The target is a hemerythrin from an unclassified Hyphomonas. The site is a largely helical surface, rich in glutamates, with a few nonpolar side chains among them and a loop at one edge.

Target sequence: MPSIYETLKKDHDSHRDLLAQLAETEGDSSKRRKLWKEFYYDVGGHAAAEEETFYAPLMKGEEGQPKGRHSVAEHKELDDIIQELNEMDMSSPGWLTRFKTLRHDYEHHIDEEETEIFPVAKDVIGPDKDGSIGEAFLERKQREMKLVDQKAEEALEE

Starting design, a 65-residue minibinder: RRRIRRRLRRRFRRIARGLSYENRKRVLPYFGIYFELFFDDDDDDDELIDLFLYLIKRVVRRYRQ

In silico complex, binder last:
């Protein structure tokens, strides 16, 4: 059973790959739209699950609380950029420029999680819960994905 | 602490406006969970209020169209 740290790292690597591919797209191409939707959907589910299953327990303790609050503040800032890009016209000359700011800030954030947050979390949370938190994260993220699918199906009327 | 809780409960109701009864039931537990993470004895930290509201808005957004 993979730990929460392996599970988060796997998502982070997937996000790095998506962001690299997005940086190479041009205009409002079908490739850019597909990749953006994939990233937007996945990072939203990732963040929601991470906040609930990883950061909430981390913030309960005195040692983890400053690191957890800092990371959630970064989530808030990143979410602002993500929502801005989602509402912006992809054919806009500024879309790619703003996207590169998102990529820089997001990759800095996940690098910080992997190098600075995870060690503190291992101390605070302990090894006995690594697998169960990873399982809780995946269940919660999968529930996010099912809700999106249900909404798409319910929007279809006959 | 009681004062900040009442203020944030009013904000929560405003944020959740428009959700169905069923979806409001699904998001309500998050109010308690996140409130306890940020608000022991400190009533006036606007940064903590902003983080709390951000987390609530994240949860609510997934139940909106």

All structures and binding outcomes here are computed predictions, and none has been measured. Each variant mutates the template, meaning the best binder so far.

## Y63R

Tyr63, in binder helix 3, rests against target Leu147. Is Y63R a predicted improvement or a regression?

A large regression. No reliable pose emerges, perhaps because charged arginine replaces an aromatic ring beside a nonpolar partner.

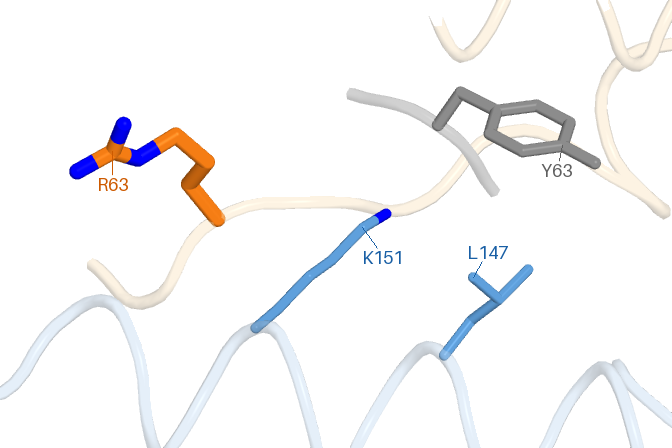
Y63R laid onto the template's pose near target Leu147 and Lys151, with the old side chain gray, the new orange and target residues blue. These views use one predicted model apiece and draw its polar contacts as dashes; only those that persist from model to model count as bonds in the text.

## L48Q and R62L

In helix 3, Leu48 touches target Arg69, while Arg62 salt-bridges target Glu144 and contacts Leu147 and Lys151. Are L48Q and R62L together expected to help or hinder?

Neither, really. Gln48 only grazes Arg69, and Leu62 packs against Glu144. Less repulsion from nearby target Arg140 may offset the losses.

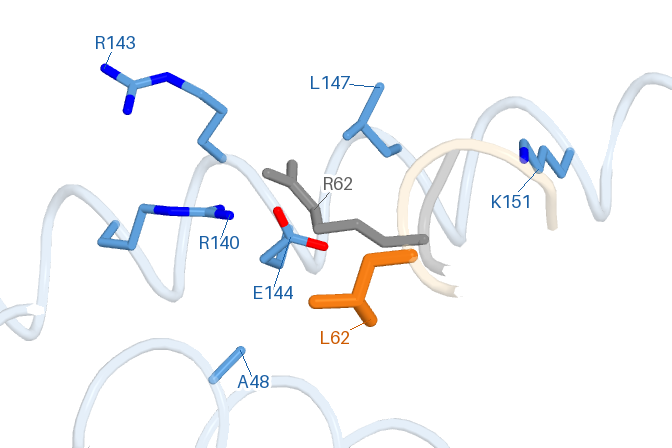
R62L near target Arg140, Glu144 and Leu147.

## R64K

Just past helix 3, Arg64 makes a backbone hydrogen bond with target Lys151. Weaker or stronger: predicted binding with R64K?

Neither. Lys64 hardly reaches Lys151, but binder Gln65 picks up a backbone bond to it, possibly compensating.

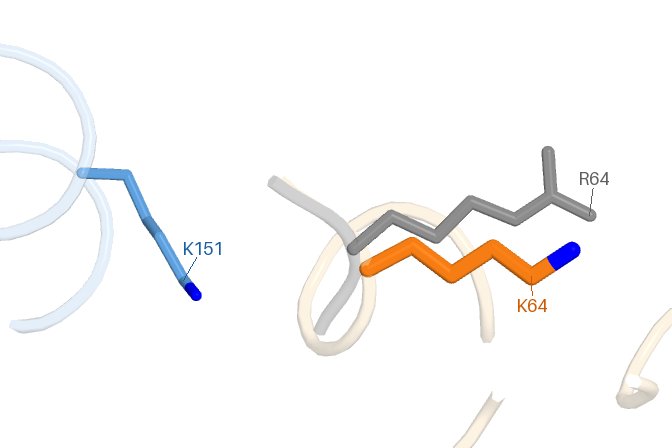
R64K beside target Lys151.

## L51A

Leu51, in helix 3, lies against target Arg69, Val72 and Ala73. Does L51A improve or worsen modelled binding?

It improves it, and becomes the template. Ala51 keeps Val72 and Ala73 as the pose shifts, bringing binder Phe38 onto Val72 but breaking salt bridges to target Asp79. The smaller side chain may let the binder settle more snugly.

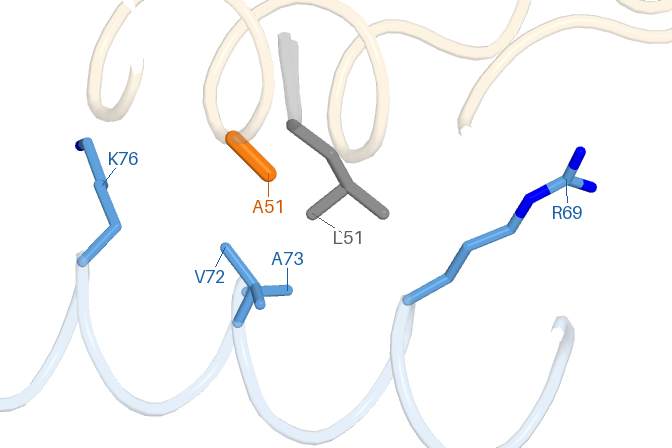
L51A near target Arg69, Val72 and Ala73.

## L37F and D50S

Leu37, in helix 2, nestles against target Ala56, Met59 and Lys60; Asp50, in helix 3, brushes target Lys76. What is the computed verdict on L37F with D50S?

A major hindrance. No convincing pose is found, and this pair alone cannot tell us which mutation is responsible.

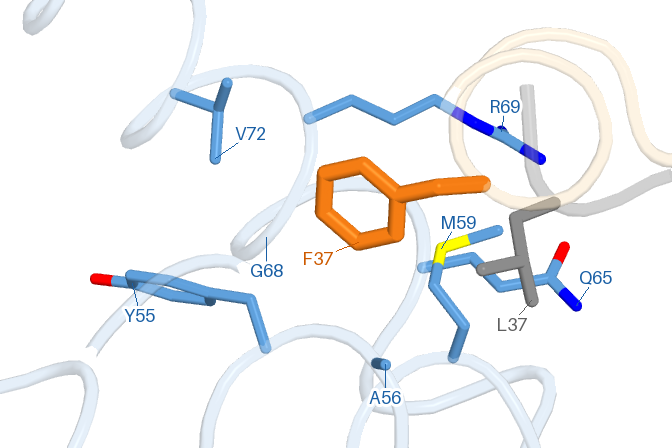
L37F near target Ala56, Met59 and Arg69.

## L37F

Leu37 also makes backbone hydrogen bonds with target Gln65 and Arg69. Is predicted binding weaker or stronger with L37F alone?

Much weaker, again without a reliable pose. Phenylalanine is enough to do the damage, probably because its rigid ring fits this patch poorly.

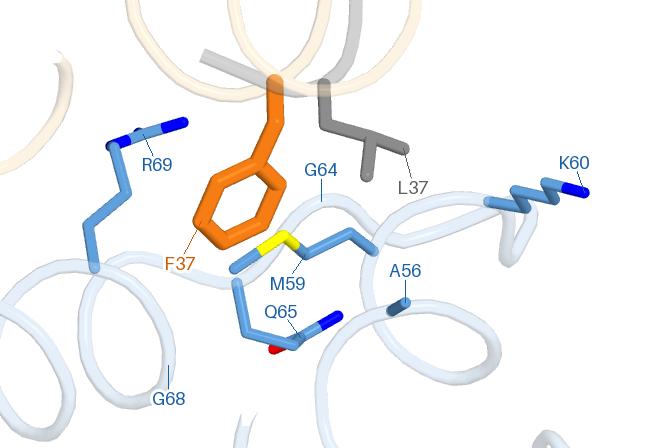
L37F near target Ala56, Met59 and Lys60.

## L37M

Methionine is a flexible, nonpolar alternative to the leucine on target Ala56, Met59 and Lys60. Is L37M a predicted step forward or back?

A long step back. Met37 keeps the backbone bonds and most packing but loses Lys60, suggesting that leucine's branched shape matters beyond its hydrophobicity.

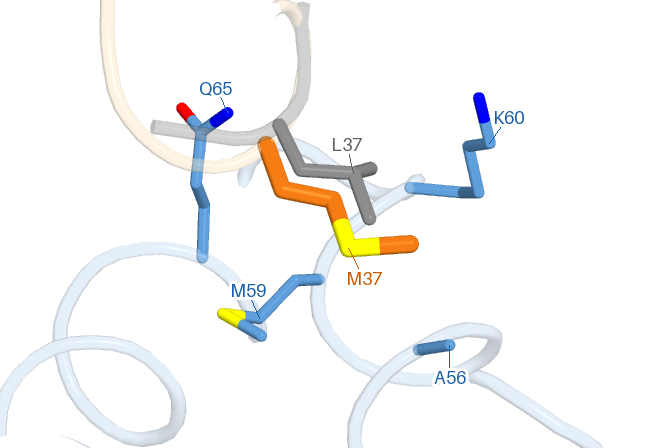
L37M near target Ala56, Met59 and Lys60.

## L37R and L55I

Leu37 covers the patch around target Met59, while Leu55, in helix 3, touches target Glu51 and Val72. Do L37R and L55I together help or hinder modelled binding?

They hinder it greatly, leaving no dependable pose. Charge on a nonpolar patch could be responsible, as could isoleucine's different branching.

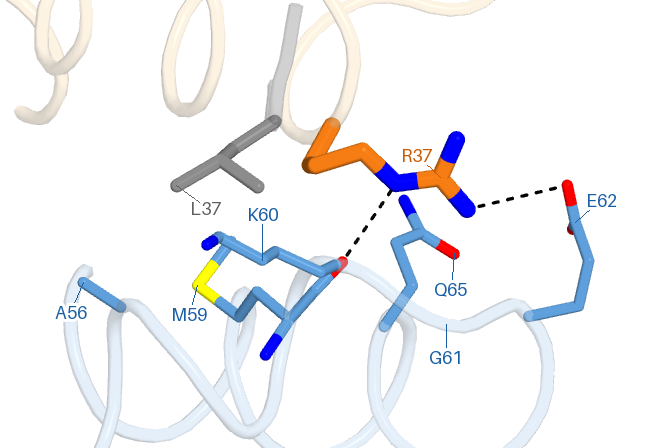
L37R near target Ala56, Met59 and Lys60.

## K57R

Lys57, in helix 3, only skims target Leu156. Should we expect weaker or stronger binding with K57R?

Neither is predicted. Arg57 finds no lasting partner, so keeping the charge at this peripheral position seems to change little.

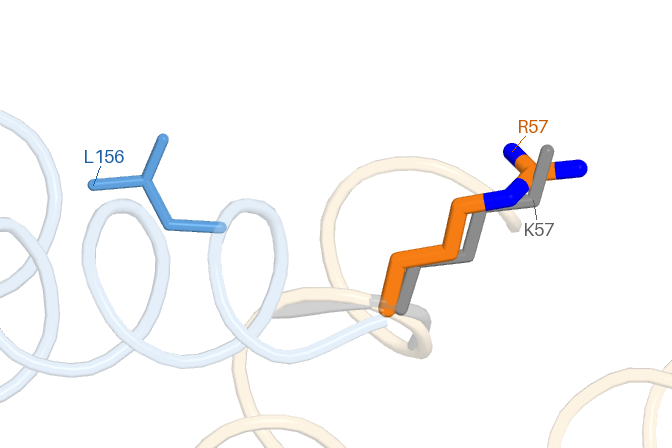
K57R near target Leu156.

## F38W

Phe38, in helix 2, sits against target Met59, Arg69 and Val72. Is F38W a computed improvement or a regression?

A large regression. Trp38 keeps those partners and some new contacts appear, but binder Leu37 loses its packing with target Ala56 and its backbone bond to Arg69. The larger ring may dislodge its neighbour.

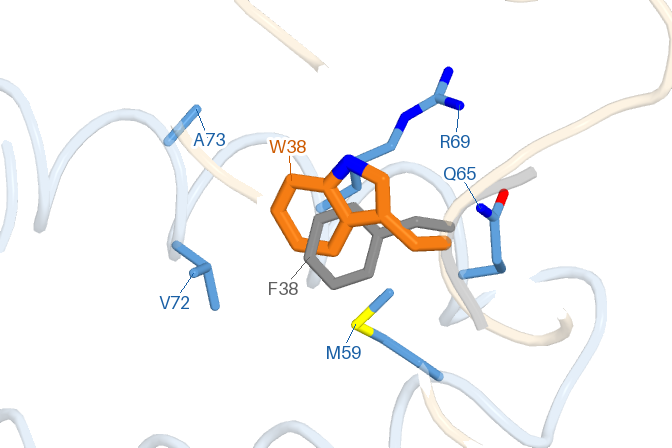
F38W near target Met59, Arg69 and Val72.

## E47R and Y54F

In helix 3, Glu47 touches target Ala73, close to the like-charged Glu77. Binder Tyr54 hydrogen-bonds to target Glu51 and packs against Val72, His75, Lys76 and Asp79. Is E47R with Y54F a predicted help or hindrance?

A help, and both enter the template. Arg47 salt-bridges Glu77 and hydrogen-bonds to target His70, while Phe54 keeps His75, Lys76 and Asp79. Turning repulsion into attraction is a plausible reason, though neither mutation is tested alone.

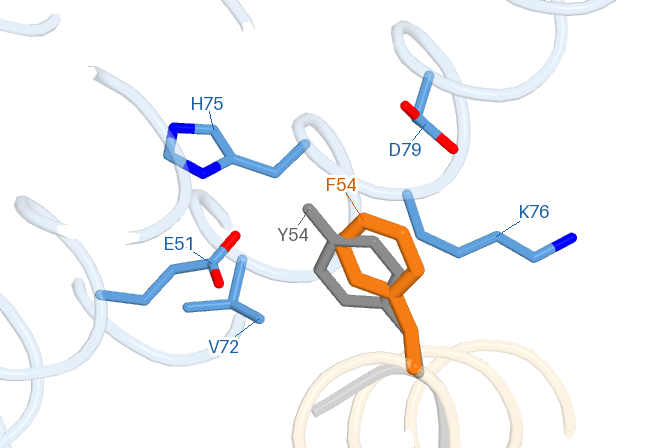
Y54F near target Glu51, His75, Lys76 and Asp79.

## L55I

Leu55 now packs against only Glu51 on the target. Weaker or stronger: modelled binding with L55I?

Far weaker, with no trustworthy pose. Isoleucine branches closer to the backbone, which may disturb the helix or its packing.

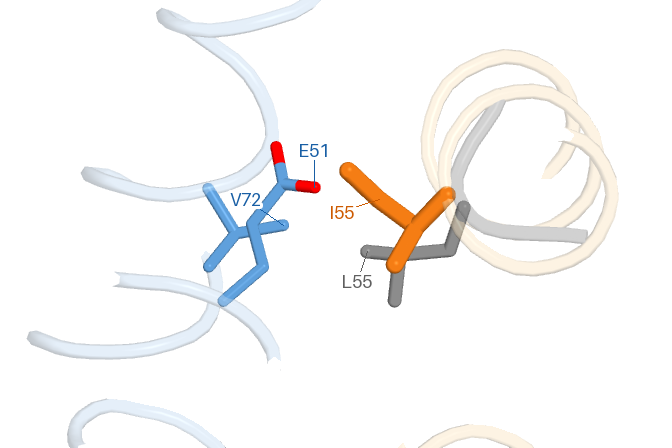
L55I near target Glu51 and Val72.

## L37F on the current template

Leu37 still rests on target Ala56, Met59 and Lys60. In this setting, is L37F a predicted gain or loss?

A large loss. Phe37 trades Ala56 and Lys60 for target Gln65, Gly68 and Arg69, while binder Phe38 loses Met59 and its backbone bonds. The adjacent rings may compete for room.

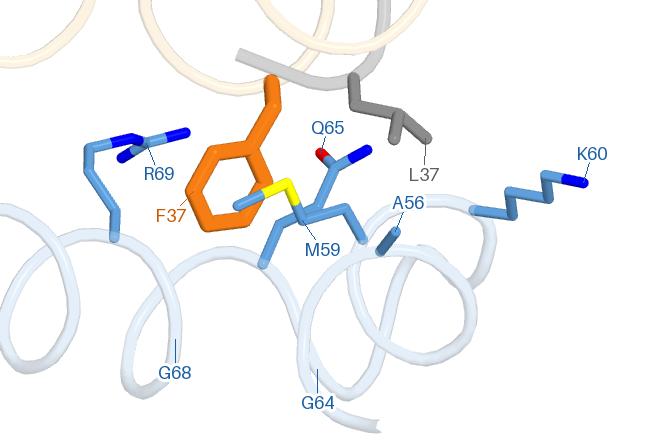
L37F near target Met59, Gln65, Gly68 and Arg69.

## I15M and R62W

Ile15, in helix 1, touches target Glu154, and Arg62 salt-bridges target Glu52 and Glu144. Are I15M and R62W together expected to help or hinder?

They hinder. Met15 has no stable contact, and Trp62 lies against target Arg140, Arg143, Glu144 and Leu147. That packing may not repay the lost salt bridges, but either mutation could be responsible.

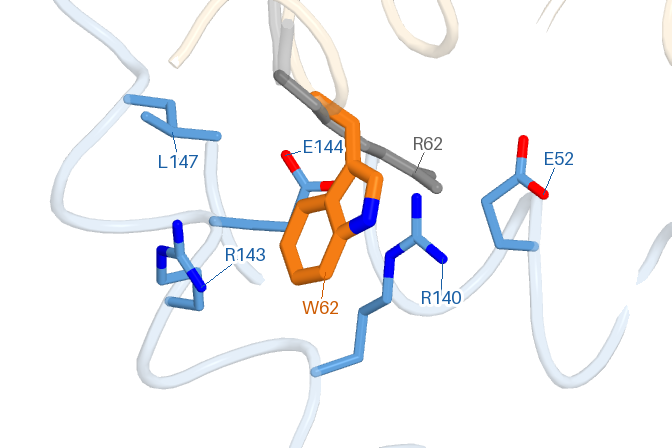
R62W near target Glu52, Arg140, Glu144 and Leu147.

## L37F and D50E

Leu37 occupies the patch around target Met59, and Asp50 scarcely reaches target Lys76. Is computed binding weaker or stronger with L37F and D50E?

Much weaker. Glu50 still only grazes Lys76, the pose shifts, and binder Phe38 again loses Met59 and its backbone bonds. Given its effect alone, L37F is the likely cause.

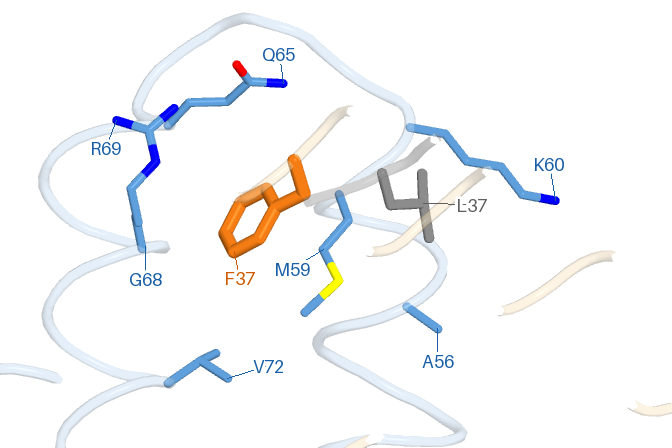
L37F near target Met59, Gln65 and Arg69.

## R13L

Arg13, in helix 1, has no regular partner on the target. Is R13L a predicted improvement or a regression?

Neither; it performs on par. Leu13 also stays off the interface, which probably explains the tolerance.

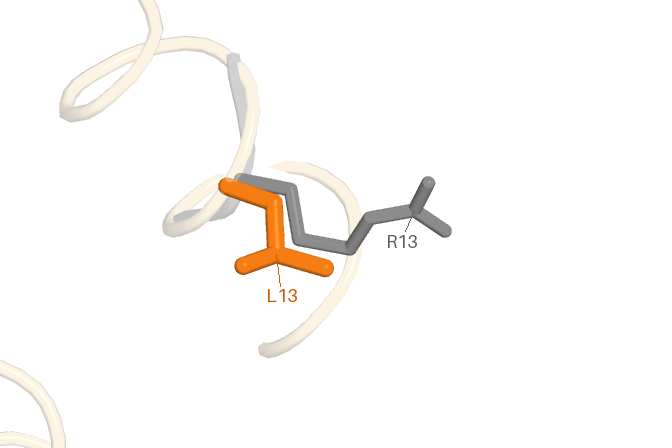
R13L, with no target residue close enough to draw.

## K57E

Lys57 now leans on Ala152 in the target's loop. What is the modelled verdict on K57E: help, hindrance or neither?

A hindrance. Glu57 loses that contact, and binder Arg61 stops packing against target Leu147. The acidic loop may repel a negative charge, consistent with arginine being tolerated earlier.

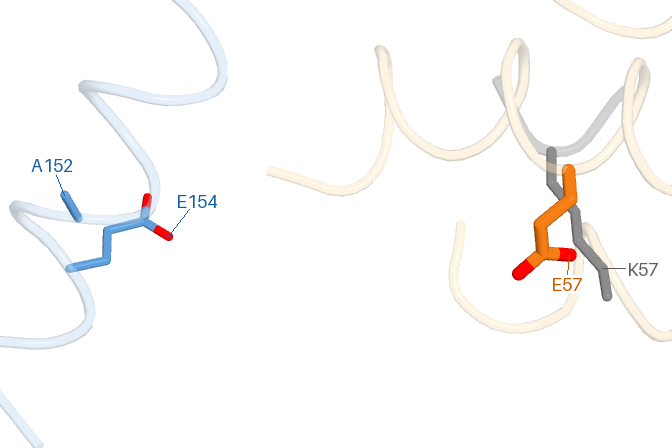
K57E near target Ala152 and Glu154.

## F38Y

Phe38 packs against target Met59, Arg69 and Val72, with backbone bonds to Gln65 and Arg69. Weaker or stronger: predicted binding with F38Y?

Far weaker. No reliable pose remains to inspect, but the added hydroxyl may lack room or a hydrogen-bonding partner.

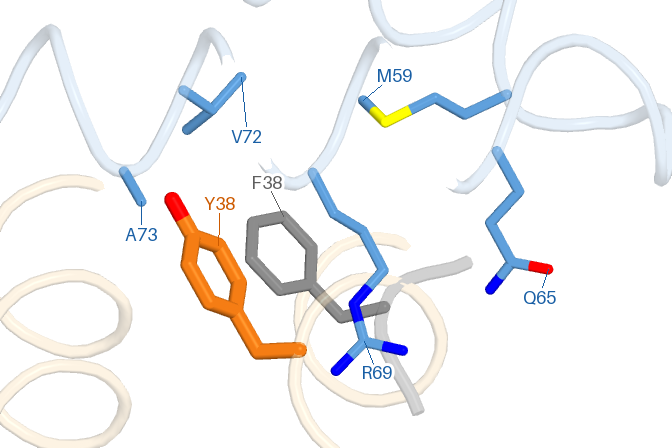
F38Y near target Met59, Arg69 and Val72.

## What this target wants

The best design carries E47R, L51A and Y54F, and is predicted to bind far better than the starting design.

Its sequence: RRRIRRRLRRRFRRIARGLSYENRKRVLPYFGIYFELFFDDDDDDDRLIDAFLFLIKRVVRRYRQ

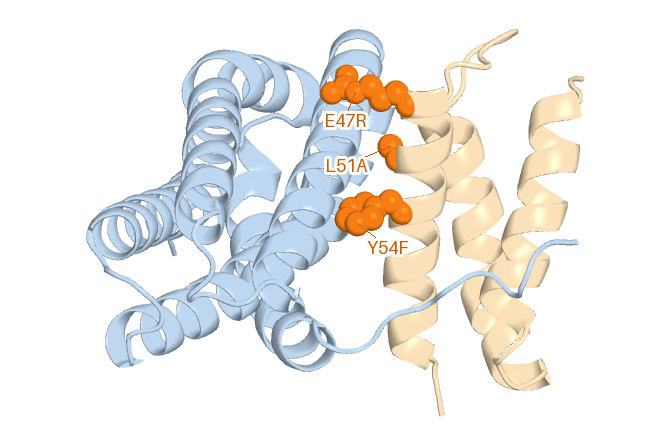
The final complex, with the target pale blue, the binder pale orange and the mutated side chains as orange spheres.

The predictions favor a precisely shaped nonpolar pair on binder helix 2: Leu37 against target Ala56, Met59 and Lys60, and Phe38 against target Met59, Arg69 and Val72. Every variant that alters either fares far worse.

Along helix 3, they favor a small residue at 51, facing target Val72 and Ala73, and leucine at 55. Arg47 and Phe54 are favored as a pair. Positive side chains suit the surrounding acids: in the final model, binder Arg47, Arg58 and Arg61 pair with target Glu77, Glu51 and Glu144 respectively, and binder Arg62 with target Glu52 and Glu144. Arg62 may be replaceable, since an early variant with leucine there performs on par.

Binder positions 13 and 64 tolerate the mutations tried. The predictions argue against negative charge at 57, and against assuming that a similar side chain is safe at 37, 38 or 55.